# Nanobody mutations against a RelE/ParE family toxin

Target, a type II toxin-antitoxin system RelE/ParE family toxin from Micrococcales: MTSEHAEHPEAGAELFAAAERLEEAQPGLGHALFAAVREAISAIERYPDAWPPLTGWEREPVVRAKGTTRFPFRVIYVVNEGVPVILAYAHERQRPGYWRRRYDGILGR

Starting nanobody, numbered sequentially along the chain: QVQLVESGGSLVQPGGSLRLSCAASGRFFGFYSMGWFRQAPGKEREFVAAISLSDGSENYADSAKGRFTLSRDNTKNTVYLQMNSLKPDDTAVYYCAAAPYGGSMRSAPGYAYWGQGTQVTVSS

A model of the two together, with the target as the first chain:
């Protein structure tokens, strides 16, 4: 069985930047963030509709968030044509919806 | 940021073998999803093979199954694509791609980072 997702390039860049900062602060912490994100993404791939819609975002396709264990990051995603598309790895302190242009870009708008 | 450098592209005869290499920068190599894609002149870029370095899962396009094999060397931050029984239809520029996390993904939009490509030509 092949489980897949797609990822907005800015989301990948965010994750890398966050992991680099954590690793510089404490060796091993960036690797731990990557591991927590992997588990969250695996859960999204397995059950793409199981995770809560974002509060205040009521557009179709619905934007959902899956929290990461141990870290204050959420995986922000949308299911497009049956495939989860990662829009952001959002730190909980970031402005809600800062990834909005990525949503529009994924949908070809 | 991840930088990817492909190497090993060459001219080979039909039936020959070639090994492509993709060296990746960064301290998180063991978490990368690494993919190989190719593009022949006038054609769309197509998936060839992918490996998840965190769990070892592999995925191959139908055109590659049984002929191409992925491998890696963690000490050199490098993945390899061993290509056997090469055919003229395998002629293309081969691109290495990476994502900071993912399985052995077949879809190009899942990869955030791309190399410059290496030319493989299969001709007598």
């Amino acid at each position: 069985m092949t489980s897949e997702h797609a990822e907005h390039p800015e989301a990948g860049a965010e994750l890398f930047a966050a992991a680099e900062r954590l690793e510089e602060a404490q060796p091993g912490l960036g690797h731990a963030l990557f591991a927590a994100v992997r588990e969250a993404i695996s859960a999204i791939e397995r059950y793409p509709d199981a995770w809560p819609p974002l509060t205040g975002w009521e557009r179709e396709p619905v934007v959902r968030a899956k929290g990461t264990t141990r870290f204050p990051f959420r995986v922000i995603y949308v299911v497009n044509e049956g495939v989860p598309v990662i829009l952001a790895y959002a730190h909980e302190r970031q402005r809600p919806g800062y990834w909005r242009r990525r949503y529009d870009g994924i949908l070809g708008r | 940021q991840v930088q990817l450098v492909e190497s090993g592209g060459s001219l080979v005869q039909p039936g020959g073998s070639l090994r492509l290499s993709c060296a990746a920068s960064g301290r998180f190599f063991g978490f990368y999803s690494m993919g190989w894609f190719r593009q022949a002149p006038g054609k769309e870029r197509e998936f060839v093979a992918a490996i998840s370095l965190s769990d070892g899962s592999e995925n191959y396009a139908d055109s590659a199954k049984g002929r191409f094999t992925l491998s890696r060397d963690n000490t050199k931050n490098t993945v390899y694509l061993q290509m056997n029984s090469l055919k003229p239809d395998d002629t293309a520029v081969y691109y290495c791609a990476a994502a900071p996390y993912g399985g052995s993904m077949r879809s190009a939009p899942g990869y955030a980072y791309w190399g410059q490509g290496t030319q493989v030509t299969v001709s007598s």

All structures and binding effects described here were computed, and only experiments could confirm them.

## CDR3 and CDR1 position 31

Round 1 introduced M105->F/S107->G/P109->M into the binder's CDR3, and predicted affinity was essentially unchanged. Neither design had a reliable binding pose, so contacts could not be compared. The starting sequence remained the current lead.

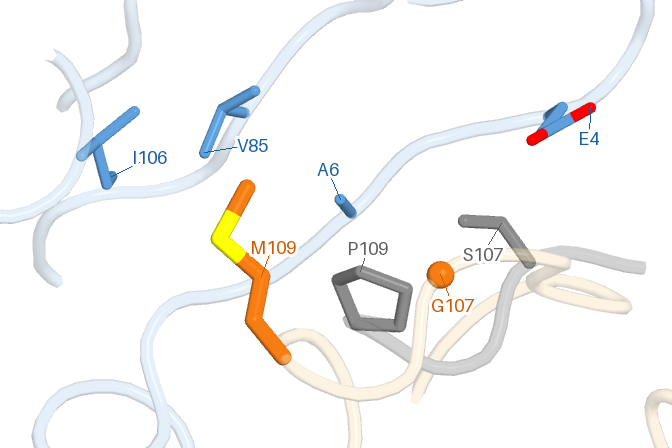
P109->M and S107->G near target E4 and A6, with old side chains in gray, new ones in orange and target residues in blue. Throughout, dashed lines are the polar contacts of just the one model drawn; the text follows the consensus of the predictions, so the two can differ.

In round 2, F31->K in CDR1 gave a poorer predicted binder and was dropped. The pose remained uncertain, leaving no contacts to explain the decline.

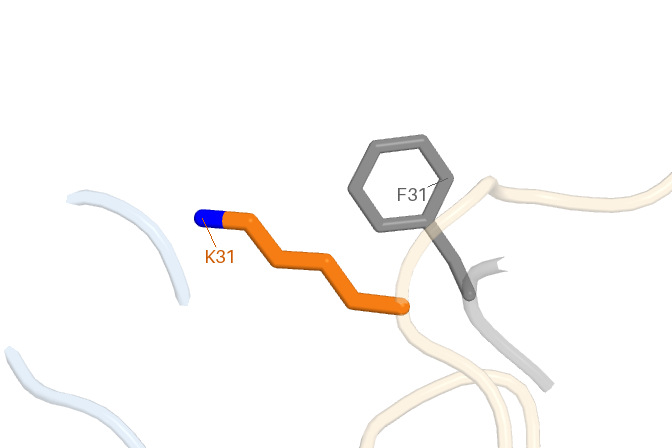
F31->K, with the old binder overlaid on the new pose and no target residue close enough to draw.

With F31->E in round 3, predicted affinity rose sharply. A well-defined pose emerged in which binder E31 formed a salt bridge with target R38, hydrogen-bonded to target H31 and packed against that histidine and F34. A carboxylate probably suited the nearby arginine, which would tend to repel lysine. This design became the current lead.

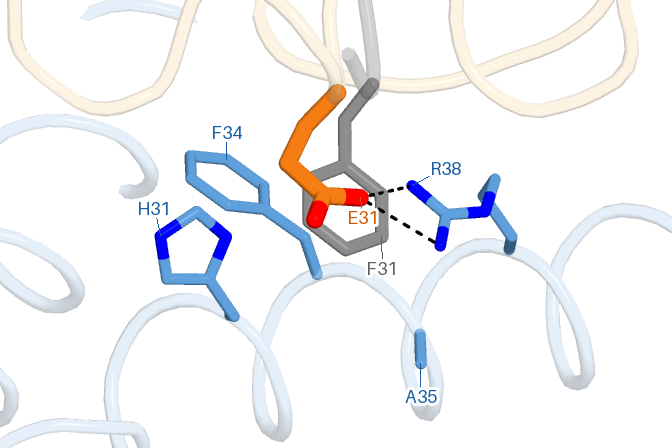
F31->E beside target H31, F34, A35 and R38.

## CDR3 positions 100 to 104 and CDR1 position 27

Round 4 tested Y101->T in CDR3, and the modelled interaction became much weaker. The tyrosine had hydrogen-bonded to target H5, E7 and Y89 and packed against H5, E7, L15, V37, R38, I41 and Y89. With the smaller threonine, no reliable pose remained, suggesting that this design depended on the ring's broad contact. Tyrosine was kept.

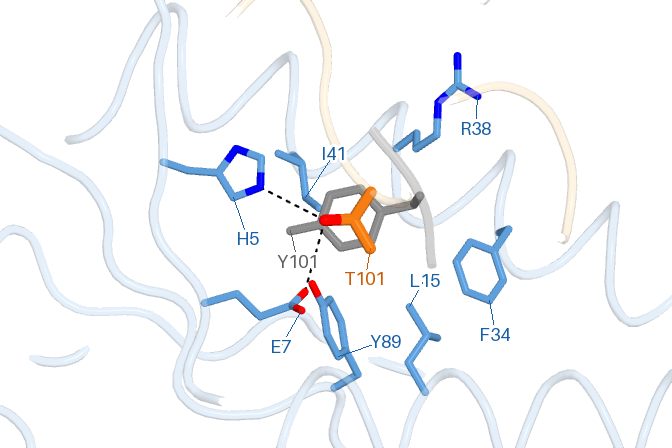
Y101->T among target H5, E7, L15, F34, R38, I41 and Y89.

Round 5 combined R27->K/P100->L/Y101->T, producing a better predicted binder that became the current lead. Here T101 preserved the tyrosine's three hydrogen-bond partners, although it packed only against target V37 and I41. Binder L100 retained the proline's contacts with target F16 and F34 but not L15. In CDR1, K27 grazed target F16 and E20, whereas arginine had rested against E23, and binder Y32 left target F16.

This thinner packing did not explain the gain. Replacing proline may have freed the loop to seat threonine, but neither accompanying mutation was tested alone.

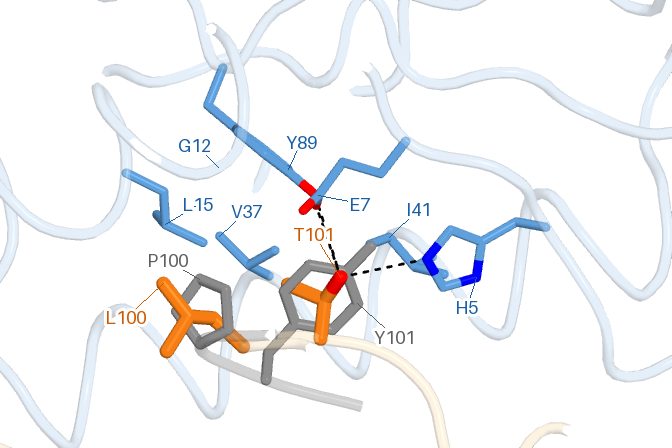
Y101->T and P100->L near target H5, E7, G12, L15, V37, I41 and Y89.

Computed binding went up again with S104->L in round 6, and the mutation was carried forward. The serine had made no consistent contact, and the leucine only brushed target S3. Elsewhere, binder E31 gained a backbone hydrogen bond to target R38, while T101 lost its bonds to target E7 and Y89 and its packing on V37. Any benefit was probably indirect, through a shift in CDR3.

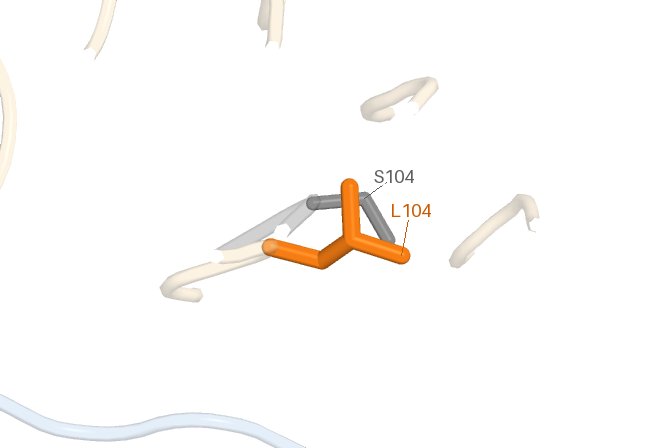
S104->L, with no target residue close enough to draw.

The G102->A variant of round 7 was expected to be a much weaker binder. Glycine had lightly touched target R38, whereas alanine grazed H5. Binder T101 gained packing on target Y89, but E31 lost its backbone bond to R38, and binder M105 and P109 left target E4 and A6, respectively. Even a methyl group appeared to disturb the loop, so glycine stayed.

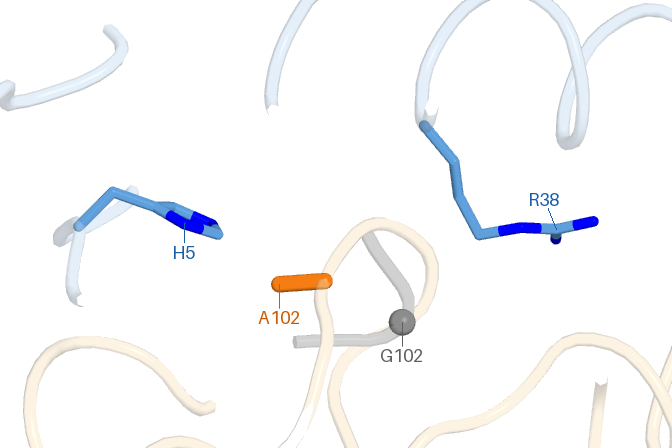
G102->A near target H5 and R38.

## CDR2 position 59 and CDR3

In round 8, N59->L in CDR2 lowered predicted affinity and was not retained. Leucine packed against target T2, which asparagine had only skimmed, but binder M105 lost its contact with target E4. The new contact may have come at the expense of CDR3's fit against the target's N-terminal loop.

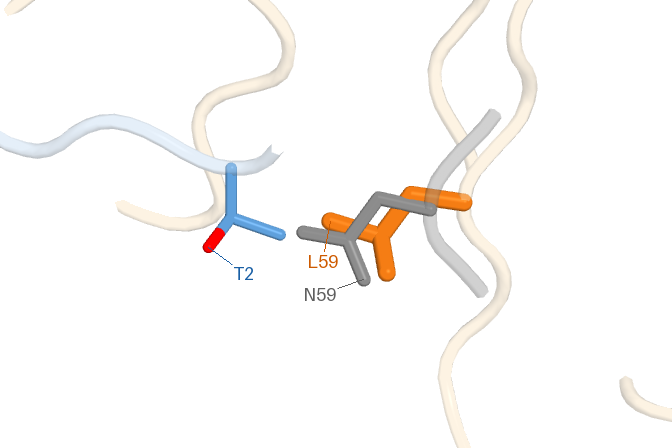
N59->L beside target T2.

Round 9 brought N59->S/T101->F/G110->Q, and computed binding dropped steeply. Binder S59 lost the light touch on target T2. F101 packed against target L15, F34, V37, R38 and I41 but gave up threonine's hydrogen bond to H5. Q110 grazed target E4, replacing glycine's slight contacts with H5, A6 and E7.

Binder Q1 replaced V2 against target F16 and K27 gained a salt bridge with target E24, while M105 left target E4 and H5. A looser hold on the N-terminal loop may have outweighed the added contacts, though no single mutation could be blamed. All three were discarded.

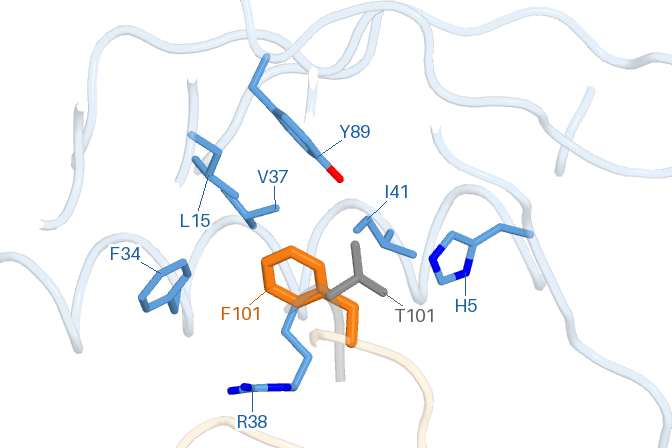
T101->F among target H5, L15, F34, V37, R38, I41 and Y89.

N59->H, in round 10, made a far poorer predicted binder and was also set aside. Histidine lost asparagine's marginal contact with target T2, a change too small to explain the decline.

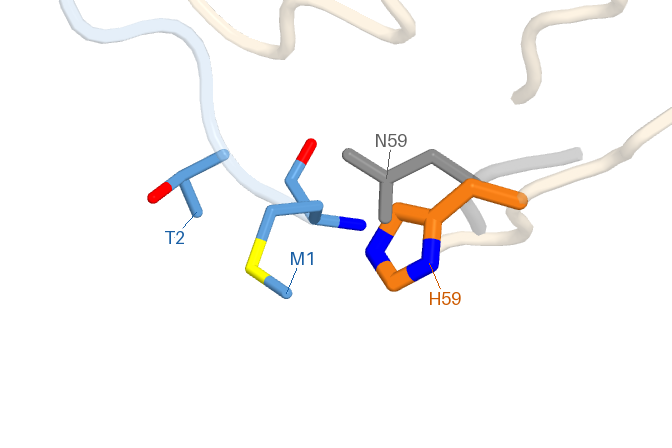
N59->H near target M1 and T2.

## Contacts with the target's N-terminal loop and helices

The modelled interaction weakened greatly with M105->I in round 11. Methionine in CDR3 had packed against target E4 and H5, but isoleucine held only H5, and binder P109 left target A6. The shorter, branched side chain probably could not span both residues, and methionine was kept.

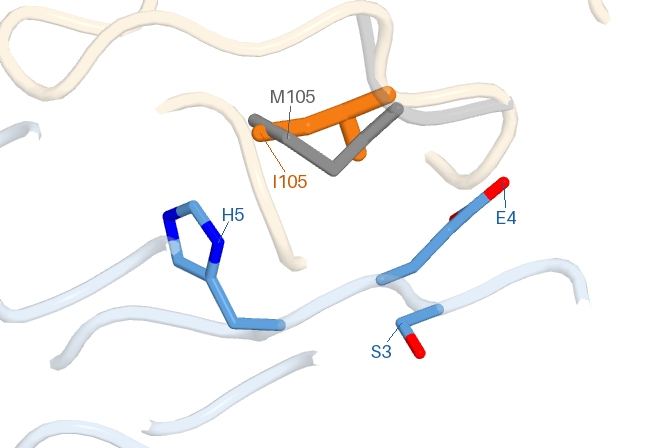
M105->I beside target S3, E4 and H5.

Round 12 tested E31->H, and predicted affinity fell sharply. The new histidine still hydrogen-bonded to target H31 and packed against it and F34, but the salt bridge and backbone bond to R38 disappeared. Binder P109 also left target A6. Together with rounds 2 and 3, this pointed to negative charge as the key feature, and glutamate stayed.

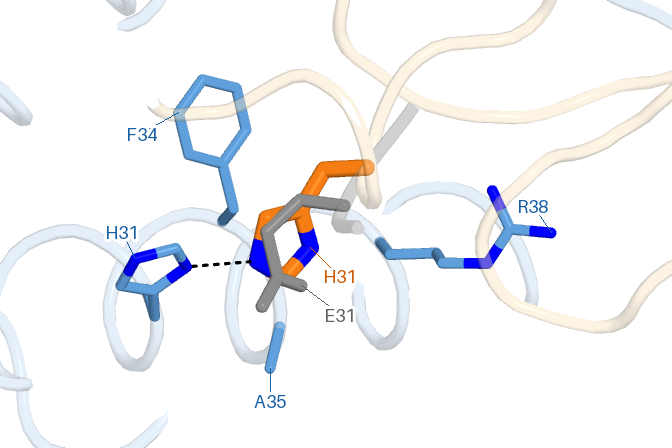
E31->H facing target H31, F34, A35 and R38.

A112->V in round 13 was expected to be a stronger binder. Alanine in CDR3 had only brushed target E7, whereas valine packed against both E7 and P9. Its two extra carbons probably filled space beside the proline ring and the glutamate's aliphatic portion. This design became the current lead.

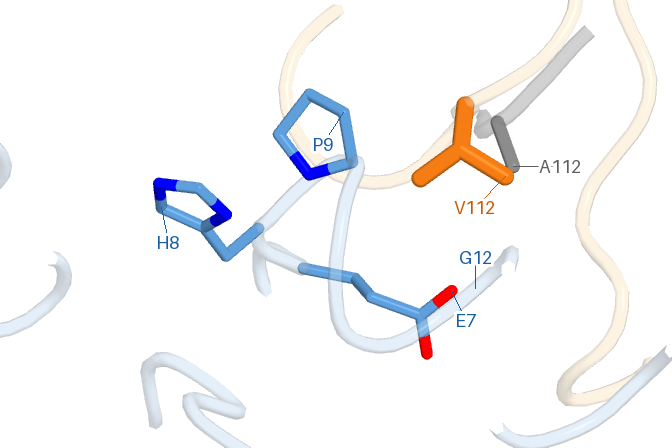
A112->V near target E7, H8, P9 and G12.

In round 14, G102->M sent computed binding far down and was rejected. Methionine grazed target H5 and I41 instead of R38. Binder T101 regained a hydrogen bond to target E7 but lost its packing on H5. As with alanine, the E31 backbone bond to target R38 and the M105 contact with target E4 were lost, suggesting that the loop needed glycine's small size or flexibility.

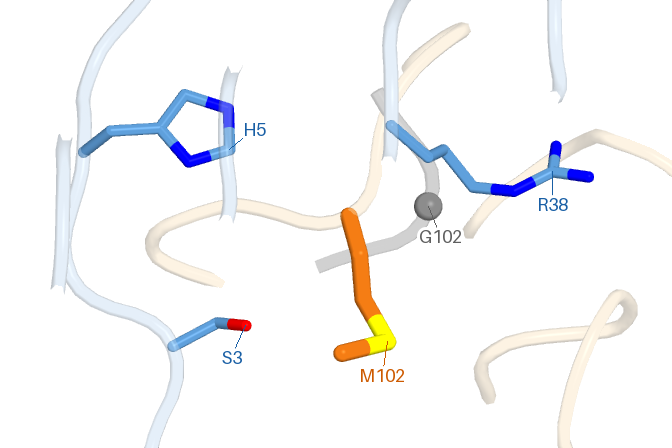
G102->M near target S3, H5 and R38.

Round 15 placed S54->L in CDR2, giving a poorer predicted binder, so serine was retained. Leucine turned a slight touch on target R38 into packing, but binder L100 left target F34 and T101 stopped packing on target H5. The added bulk may have nudged CDR3 out of place.

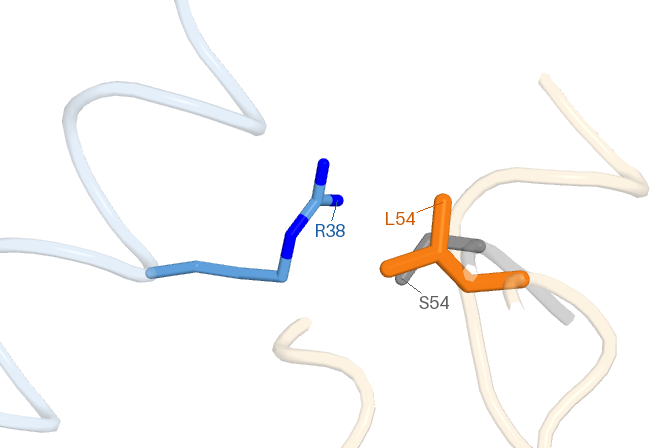
S54->L beside target R38.

With M105->S in round 16, the modelled interaction became much weaker, and the current lead stood. Serine scarcely reached target E4 and H5, where methionine had packed. Binder R106 lost its backbone hydrogen bond to target E4, and L100 left target F34. Like isoleucine, serine was probably too short for this site.

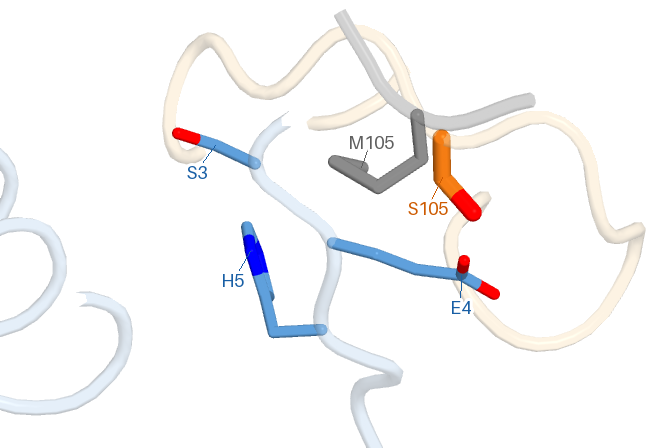
M105->S beside target S3, E4 and H5.

## The interface as a whole

The best design came from round 13 and carried R27->K/F31->E/P100->L/Y101->T/S104->L/A112->V. It had a confidently modelled interface and was expected to be a far stronger binder than the start.

Final sequence: QVQLVESGGSLVQPGGSLRLSCAASGKFFGEYSMGWFRQAPGKEREFVAAISLSDGSENYADSAKGRFTLSRDNTKNTVYLQMNSLKPDDTAVYYCAAALTGGLMRSAPGYVYWGQGTQVTVSS

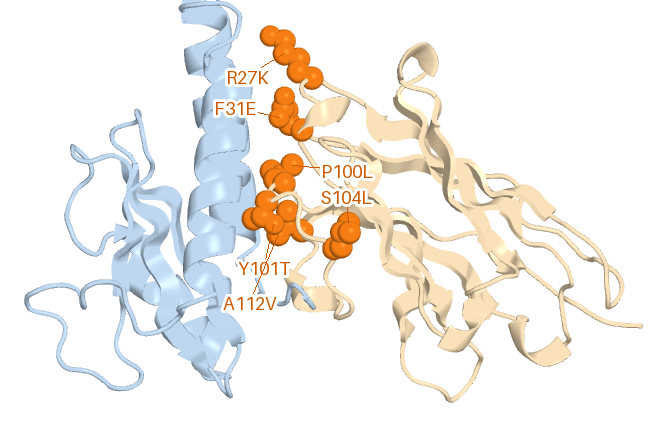
The final complex, with the target in pale blue, the binder in pale orange and side chains that differ from the start as orange spheres.

On the target's helices, the predictions favored an acidic side chain at binder position 31, paired with target R38. Nonpolar packing surrounded it: binder V2, F28 and L100 all met target F16, and the latter two also covered F34.

Along the target's N-terminal segment, they favored a long, flexible methionine at binder position 105 against E4 and H5, and a compact valine at 112 against E7 and P9. Binder R106 and S107 hydrogen-bonded to target E4, and P109 packed on A6 and formed a backbone-to-backbone bond with E7. Position 101 bonded to target H5 through a hydroxyl-bearing side chain, with threonine favored only alongside K27 and L100. Leucine was preferred to serine at 104 despite little direct contact.

The predictions disfavored replacing E31 with a neutral or basic residue, adding a side chain at G102, shortening M105, enlarging S54 or substituting N59. Added packing did not pay when the established CDR3 contacts were lost with it.